Our target was a protein from Mycobacteriales containing an antitoxin Xre/MbcA/ParS-like toxin-binding domain. Its sequence: MRDKGGRVAADDPLSAHRMKLLGEAFTQTQLAKLVGVSPSQTSRWTSGEERPSPSAAPALIDLEHVYARARLVWGSETARIWMESSNAFLAGARPLDVLRTEGPGRVLEALDAEMWGGAA

The site lay across helices and loops in its C-terminal half, and we began with this nanobody: DVQLVESGGGLVQAGGSLGLSCAASGTIFRNNRRGWYRQAPGKQREMVATSMPTGNELYADSAKGRFTISRDNAKNTVYLQMNSLKPEDTAVYYCNYLDFKTSEDKENYWGQGTQVTVSS

Here is the predicted structure of the unmutated complex.
């Protein structure tokens, strides 16, 4: 399926599924803030009425990726709390803030450090 | 084979304090998450506090500032110090160990639960 602008690689056909999973831990308003869009946009993504724009889709995909990995370790509430809490591996930054500014790489390393006691 | 033994529950007046402890018997790997959960009648079990192998401590919003989790690795024990108790804290409290044996082999252990009752 192509988006209306012909940018097939930017289309996220799984966005409604990602919204449902993230809804275990985050409200629509929280998700909108995290991805940088309006709550009405995240509501339409959830219903499948609309898919994220090319500028928003990577943020949603990255957020779901980190959350899904955290859910292998914790229940939904604790995963959210971890993502929202200052983290020493991240020099006191919150995983959600690092995720937004830098992407998922360092956040996934921080998650692995929680389980295995990484040397950093 | 691992067994968890909880102690320290009981009846306390609002504003009071209680200390819970949970000792693990048997072999536990070095990397383990320890936590306290609670369940009030008619409600789902909820996380109260979690101690990660790294020393990171996560608290539910309802517990922040009043409860302190700690661990003693030499004694294979986790503690929960509960201060400024409220009637809303009345629940059965469960300890939990998640033993990170390998990246793909984790073992989850639960205690039998200890009743905490906070009278007004």
């Amino acid at each position: 399926m192509r988006d209306k602008g012909g940018r097939v690689a930017a289309d996220d056909p799984l966005s409604a599924h990602r919204m449902k999973l993230l809804g275990e831990a985050f409200t629509q308003t929280q998700l909108a803030k995290l991805v940088g869009v309006s709550p009405s946009q995240t509501s339409r993504w959830t219903s499948g009425e609309e898919r994220p724009s090319p500028s928003a889709a990577p943020a949603l995909i990255d957020l779901e990726h980190v959350y899904a990995r955290a859910r292998l370790v914790w229940g939904s509430e604790t995963a959210r709390i971890w993502m929202e809490s200052s983290n020493a591996f991240l020099a006191g930054a919150r995983p959600l803030d690092v995720l937004r500014t830098e992407g998922p790489g360092r956040v996934l390393e921080a998650l692995d450090a929680e389980m295995w006691g990484g040397a950093a | 084979d691992v067994q968890l033994v909880e102690s320290g529950g009981g009846l306390v007046q609002a504003g009071g304090s209680l200390g819970l402890s949970c000792a693990a018997s048997g072999t536990i790997f070095r990397n383990n998450r320890r936590g306290w959960y609670r369940q009030a009648p008619g409600k789902q079990r909820e996380m109260v506090a979690t101690s990660m192998p790294t020393g990171n401590e996560l608290y539910a919003d309802s517990a922040k500032g009043r409860f302190t989790i700690s661990r003693d690795n030499a004694k294979n024990t986790v503690y929960l110090q509960m201060n400024s108790l409220k009637p809303e804290d009345t629940a059965v409290y469960y300890c939990n160990y998640l033993d990170f044996k390998t990246s793909e082999d984790k073992e989850n252990y639960w205690g039998q639960g200890t009743q905490v009752t906070v009278s007004s």

Numbering runs sequentially along each chain, with no antibody scheme. At the outset, the binder's CDR2 lay against the target's W74, I81, W82 and E114. In CDR1, R33 hydrogen-bonded to the backbone of target V73, and in CDR3, F100 rested on target M115 and W116. Every structure and outcome here reflects a computer prediction, and none was measured at the bench.

## Candidate 1: positions 53 and 54

We start in CDR2, with P53I and T54V together: the modelled interface deteriorated sharply. P53 had only grazed the target's E114, but T54 had packed against it and hydrogen-bonded to it. The variant could not be placed with confidence. Valine lacks threonine's hydroxyl, a plausible cause, although losing proline's rigidity may also have mattered.

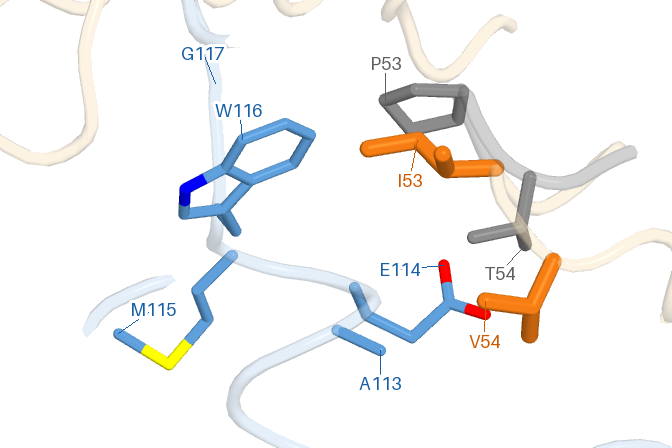
P53I and T54V near target A113, E114 and M115, with old side chains in gray, new ones in orange and target residues in blue. The close-ups each come from a single predicted structure, whose polar contacts are dashed; the text goes by what most predictions agree on, which may be fewer bonds.

## Candidate 2: position 56

With N56F, also in CDR2, the modelled interface deteriorated. The asparagine had been another hydrogen-bond partner for the target's E114. A phenyl ring offers a carboxylate no such bond, which may explain why no reliable pose emerged.

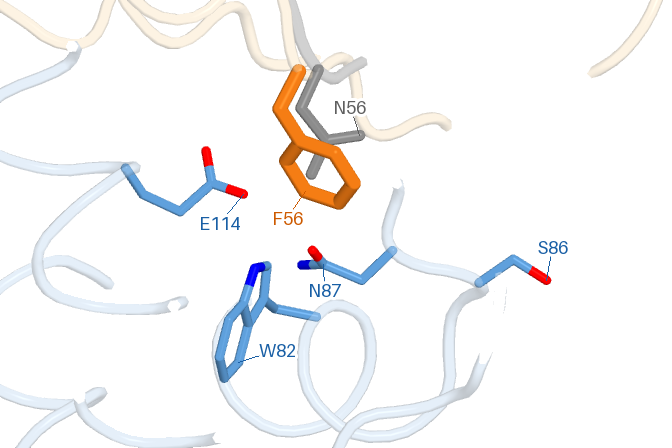
N56F among target W82, S86, N87 and E114.

## Candidate 3: position 54

T54K came next, and the modelled interface deteriorated. You might expect lysine to suit the target's acidic E114, yet the binder's placement became uncertain. Threonine's short reach probably supplied a hydrogen bond and close packing that a long, flexible chain could not.

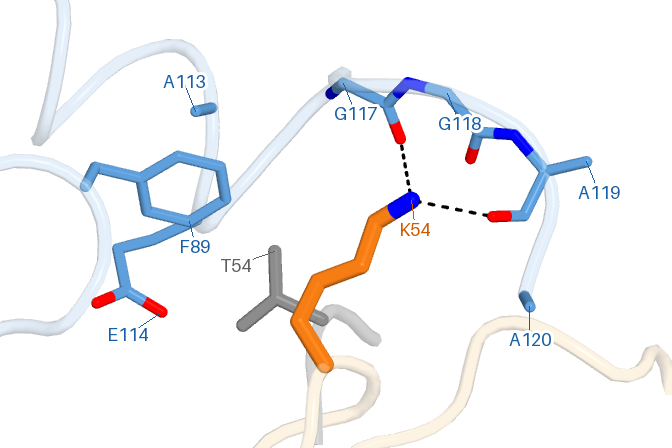
T54K with target F89, A113, E114 and G117.

## Candidate 4: position 103

In CDR3, the substitution S103R improved the modelled interface and gave us a new working design. Serine had brushed the target's W116, and arginine made no consistent contact at all, so the contacts do not explain the gain.

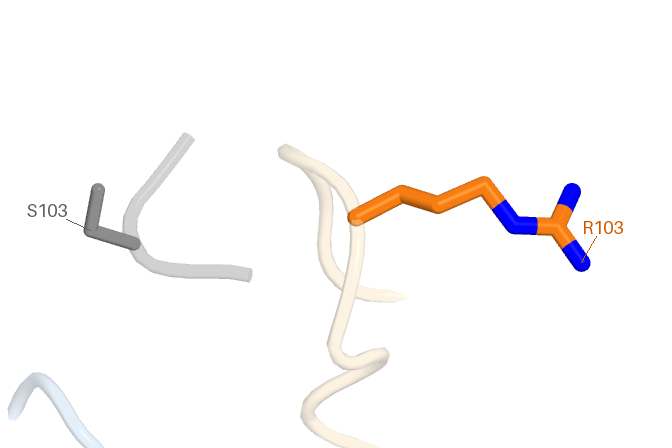
S103R, with the old binder laid onto the new pose and no target residue near enough to draw.

## Candidate 5: position 106

Adding K106Y made the modelled interface deteriorate severely. This CDR3 lysine had scarcely reached the target's M115, and with tyrosine the complex had no dependable arrangement. So faint a contact hardly accounts for so large a loss.

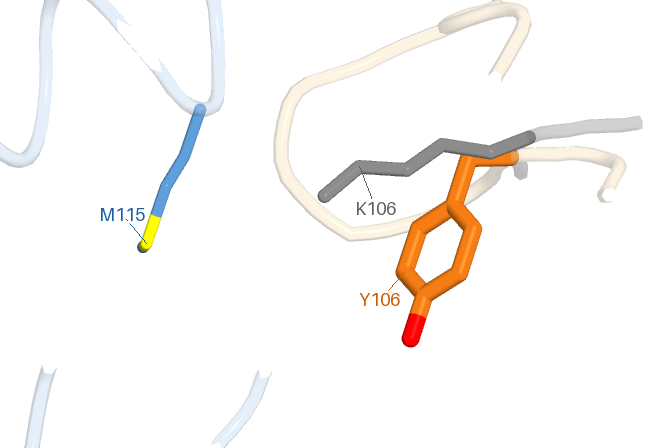
K106Y beside target M115.

## Candidate 6: positions 52 and 100

M52R and F100I arrived together, and the modelled interface deteriorated greatly. In CDR2, M52 had lain against the target's W74 and E114; in CDR3, F100 had covered its W116 and G117. Afterwards the binder's position was unclear. Adding charge at one packing site and removing a ring at another could each have hurt, and we cannot separate them.

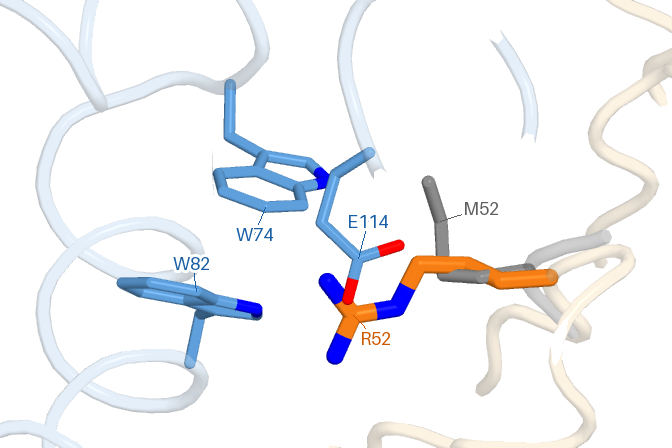
M52R, laid onto the earlier design's pose, with target W74, W82 and E114.

## Candidate 7: position 106

Under K106F, the modelled interface deteriorated steeply. As with tyrosine, lysine's glancing contact with the target's M115 gave way to an unresolved pose. Tyrosine's hydroxyl was therefore unlikely to have been the problem, since this working design accepted neither ring.

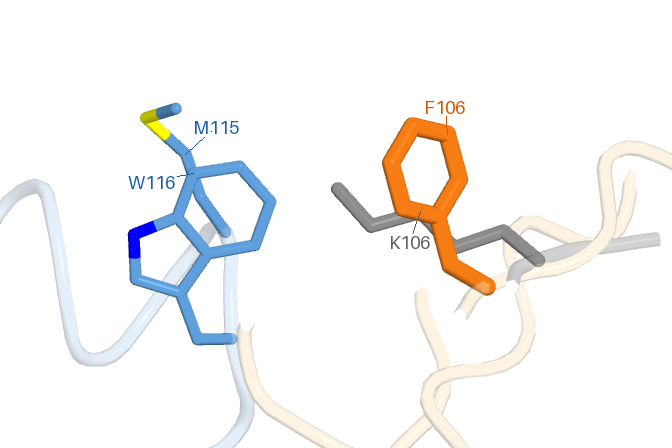
K106F near target M115 and W116.

## Candidate 8: position 56

Back in CDR2, N56V brought a large deterioration in the modelled interface. In the working design, N56 sat against the target's N87 and hydrogen-bonded to its E114 and the backbone of its A88. The valine variant had no trustworthy pose. Small and large nonpolar replacements had now both lost ground, suggesting that the amide's polarity mattered.

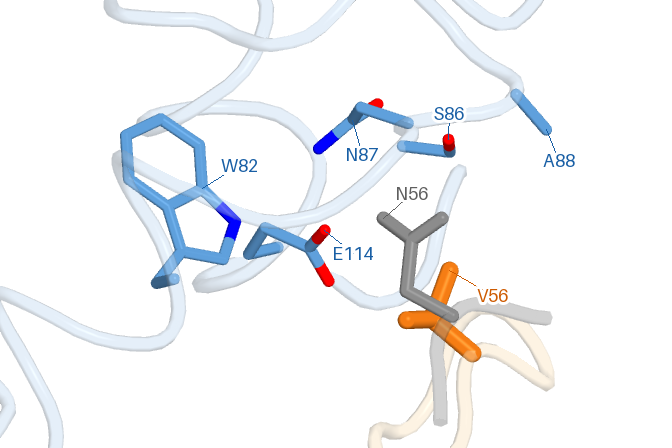
N56V with target W82, N87, A88 and E114.

## Candidate 9: position 31

N31V, in CDR1, left the modelled interface essentially unchanged. Asparagine had packed against the target's G117, whereas valine only skimmed it, and the binder's R33 lost its hydrogen bond to the backbone of target V73. Those contacts seemed dispensable at this stage, but the substitution was not kept.

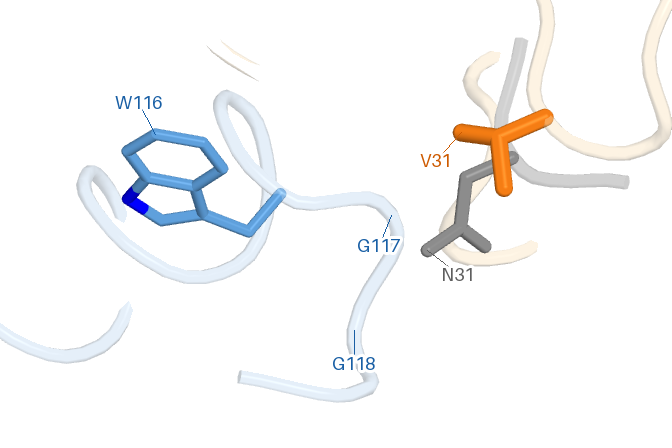
N31V beside target W116, G117 and G118.

## Candidate 10: positions 33 and 106

When R33I was paired with K106E, the modelled interface deteriorated. R33's hydrogen bond to the backbone of target V73 gave way to faint contacts with the target's V73, W74 and M115, and position 106 lost its light touch on M115. Elsewhere, binder N56 lost its bond to the backbone of target A88, and binder D61 its salt bridge with target R80. The missing polar contacts may explain the result, but either substitution could have been responsible.

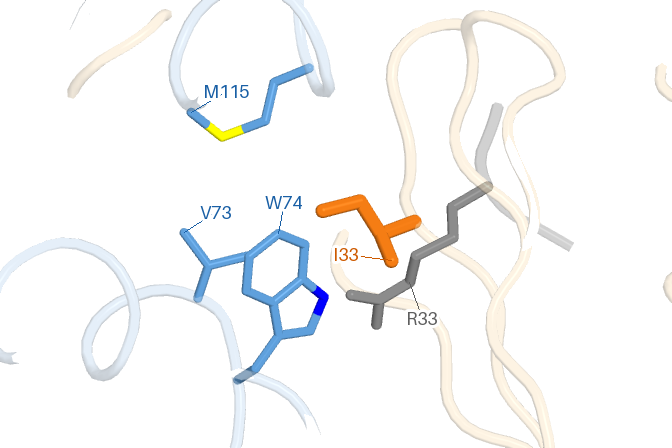
R33I with target V73, W74 and M115.

## Candidate 11: positions 53 and 58

The CDR2 pair P53S and L58T made the modelled interface deteriorate badly. P53 had rested on the target's G117, and L58 against its W74 and W82; the variant found no convincing placement. Threonine probably covers tryptophans less well than leucine, and serine may have loosened the loop, though neither was tested alone.

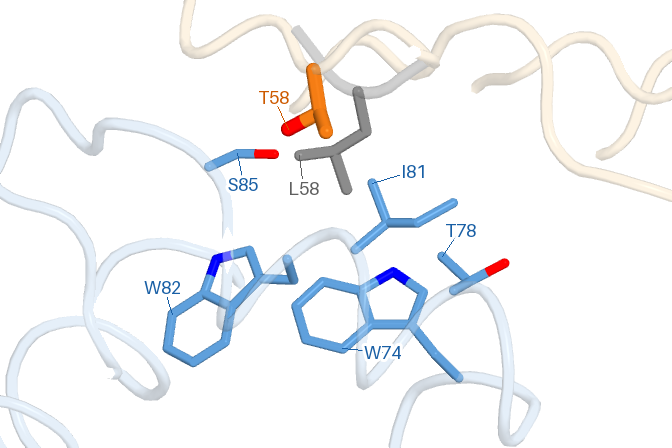
L58T among target W74, T78, I81 and W82.

## Candidate 12: positions 58 and 100

L58A with F100M also produced a severe deterioration of the modelled interface. Both original side chains had leaned on target tryptophans, L58 on W74 and W82, and F100 on W116. Without them, the prediction settled on no clear pose. Reduced nonpolar packing is a reasonable reading, with each substitution's share unknown.

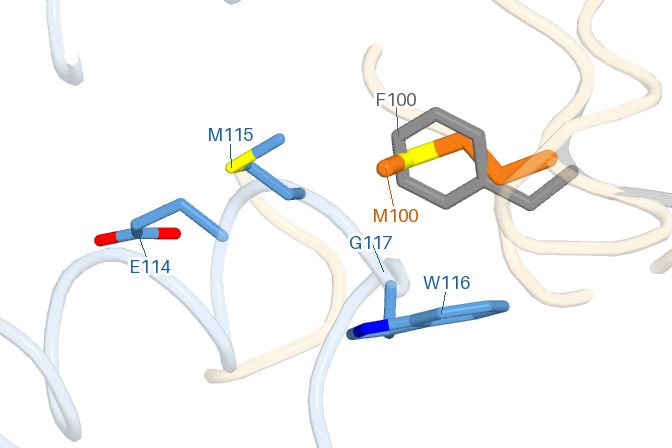
F100M, laid onto the earlier design's pose, near target M115, W116 and G117.

## Candidate 13: position 33

With R33N alone, the modelled interface improved, and this became the working design, still carrying R103. Where arginine had bonded to the backbone of target V73, asparagine hydrogen-bonded to target W74. Binder N31 gained packing against target M115, binder F100 reached target V73, and the backbone of framework residue M47 bonded to target E77. The salt bridge from binder D61 to target R80 disappeared. Perhaps a shorter side chain that remained polar, unlike isoleucine, let the surfaces fit more closely.

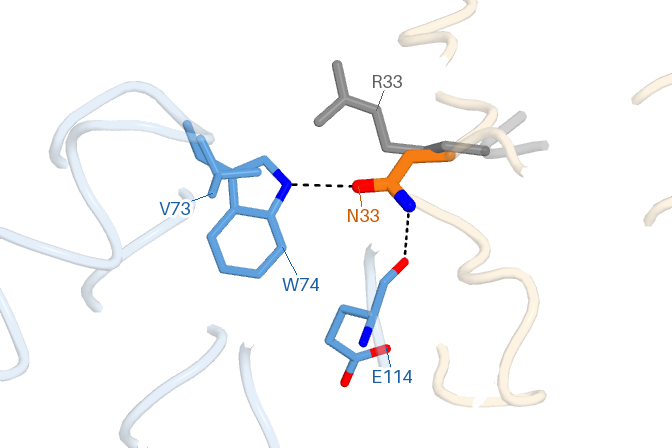
R33N with target V73, W74 and E114.

## Candidate 14: position 31

Then came N31I, and the modelled interface deteriorated sharply. N31 had by now been nestling against the target's M115 and W116, and isoleucine left the pose in doubt. Recall that valine had been tolerated earlier: either isoleucine's extra bulk or the changed surroundings could explain the difference.

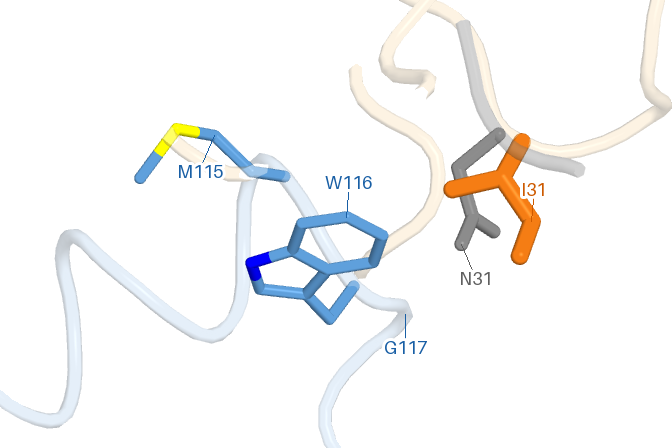
N31I, laid onto the earlier design's pose, beside target M115, W116 and G117.

## Candidate 15: position 98

The modelled interface deteriorated greatly with L98V, in CDR3. Leucine had reached the target's V73, while valine held no lasting contact. Binder N33 also lost its hydrogen bond to target W74, although binder M52 gained packing on target W82. Leucine's extra length apparently helped support this part of the fit.

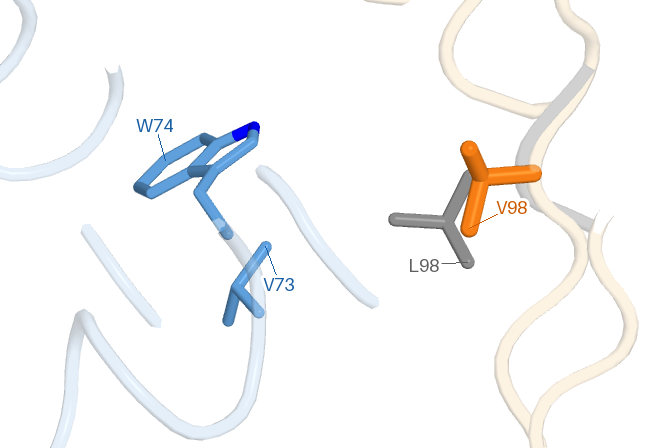
L98V near target V73 and W74.

## Candidate 16: positions 56 and 103

Combining N56V with R103Y caused the modelled interface to deteriorate heavily. N56 had engaged the target's N87, A88 and E114, and R103 had by this point acquired a salt bridge to target D112 and packing against target W116. The variant could not be positioned reliably. N56V had already been very costly alone, so we learned little about the tyrosine.

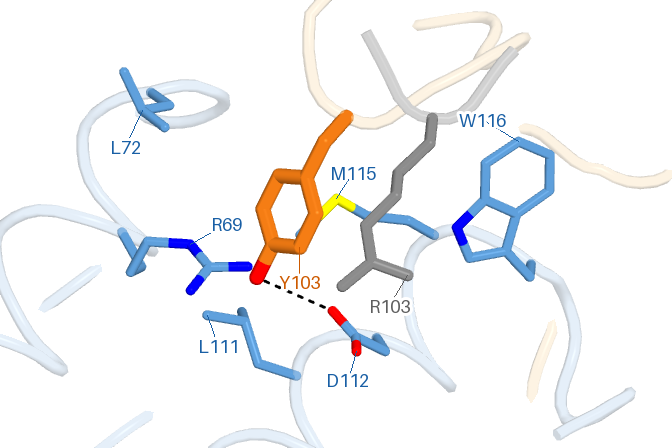
R103Y with target R69, D112, M115 and W116.

## Candidate 17: positions 103 and 106

R103N and K106F were made together; the modelled interface improved, and both entered the working design. Position 103 gave up its contacts with target D112 and W116. Meanwhile, where lysine had only brushed target L72 and V73, phenylalanine packed against V73 and W116. The backbones of binder K101 and D105 gained hydrogen bonds to that tryptophan, and binder N31 shifted its packing from target M115 to G118.

Remember that K106F had fared very poorly before. Removing the arginine may have freed room around target W116, or the fit that came with N33 may have brought the ring within reach. These candidates could not distinguish the two explanations.

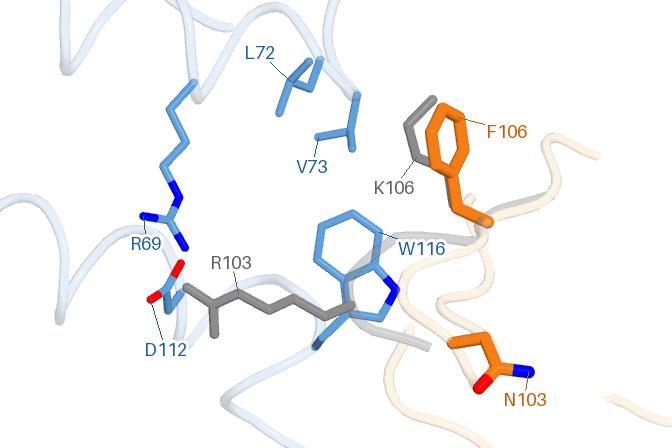
K106F and R103N with target L72, V73, D112 and W116.

## Candidate 18: position 106

After F106Y, the modelled interface held about level. Tyrosine preserved the packing on the target's V73 and W116 and added a hydrogen bond to the backbone of its L72. The ring seemed to supply what mattered, and the working design kept phenylalanine.

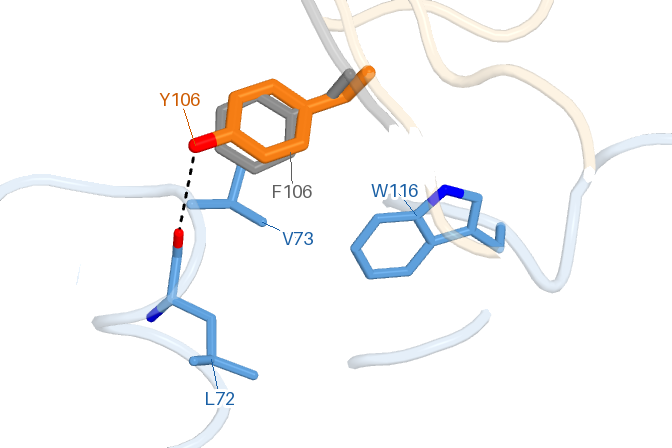
F106Y beside target L72, V73 and W116.

## The design and its lessons

The best design overall was candidate 17, whose modelled interface was confidently predicted and greatly improved over the start. It differed from the starting nanobody by R33N, S103N and K106F: DVQLVESGGGLVQAGGSLGLSCAASGTIFRNNNRGWYRQAPGKQREMVATSMPTGNELYADSAKGRFTISRDNAKNTVYLQMNSLKPEDTAVYYCNYLDFKTNEDFENYWGQGTQVTVSS

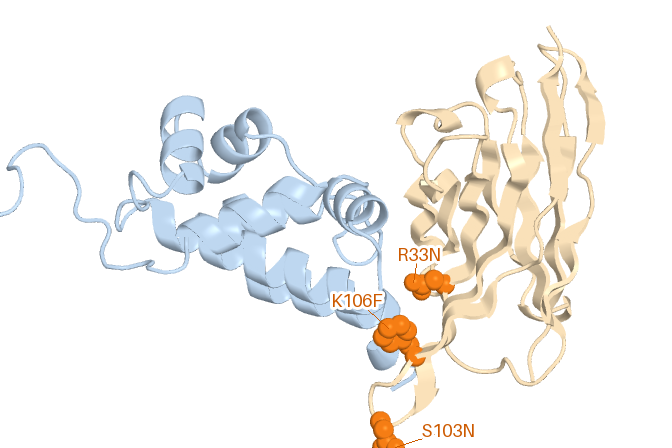
The whole final complex, with the target in pale blue, the binder in pale orange and the side chains changed by R33N, S103N and K106F as orange spheres.

So what did this target want? Around its E114, the predictions favored short, polar binder side chains: T54 and N56 hydrogen-bonded to that glutamate, with N56 also engaging target N87 and A88. Nonpolar replacements at 56 and lysine at 54 fared worse. In CDR1, they favored asparagine at 33, which bonded to target W74 and the backbone of E114, and asparagine over isoleucine at 31, beside the backbone of target M115.

Across the target's nonpolar surface, the predictions favored hydrophobic side chains with enough reach. Binder M52 met target W74, binder L58 met target W82, and binder L98 met target V73, while the binder's rings at 100 and 106 spanned target V73 and W116. Shortening L98 was strongly disfavored, as were the paired substitutions involving M52, P53, L58 or F100, although those pairs isolated no single residue.

Finally, the predictions favored attention to context. Phenylalanine or tyrosine suited binder position 106 in the presence of N33 and N103, but both were choices to avoid while those positions held arginine. Nor was every polar contact worth pursuing: the modelled interface improved even as salt bridges disappeared, and an added hydrogen bond left it about where it had been.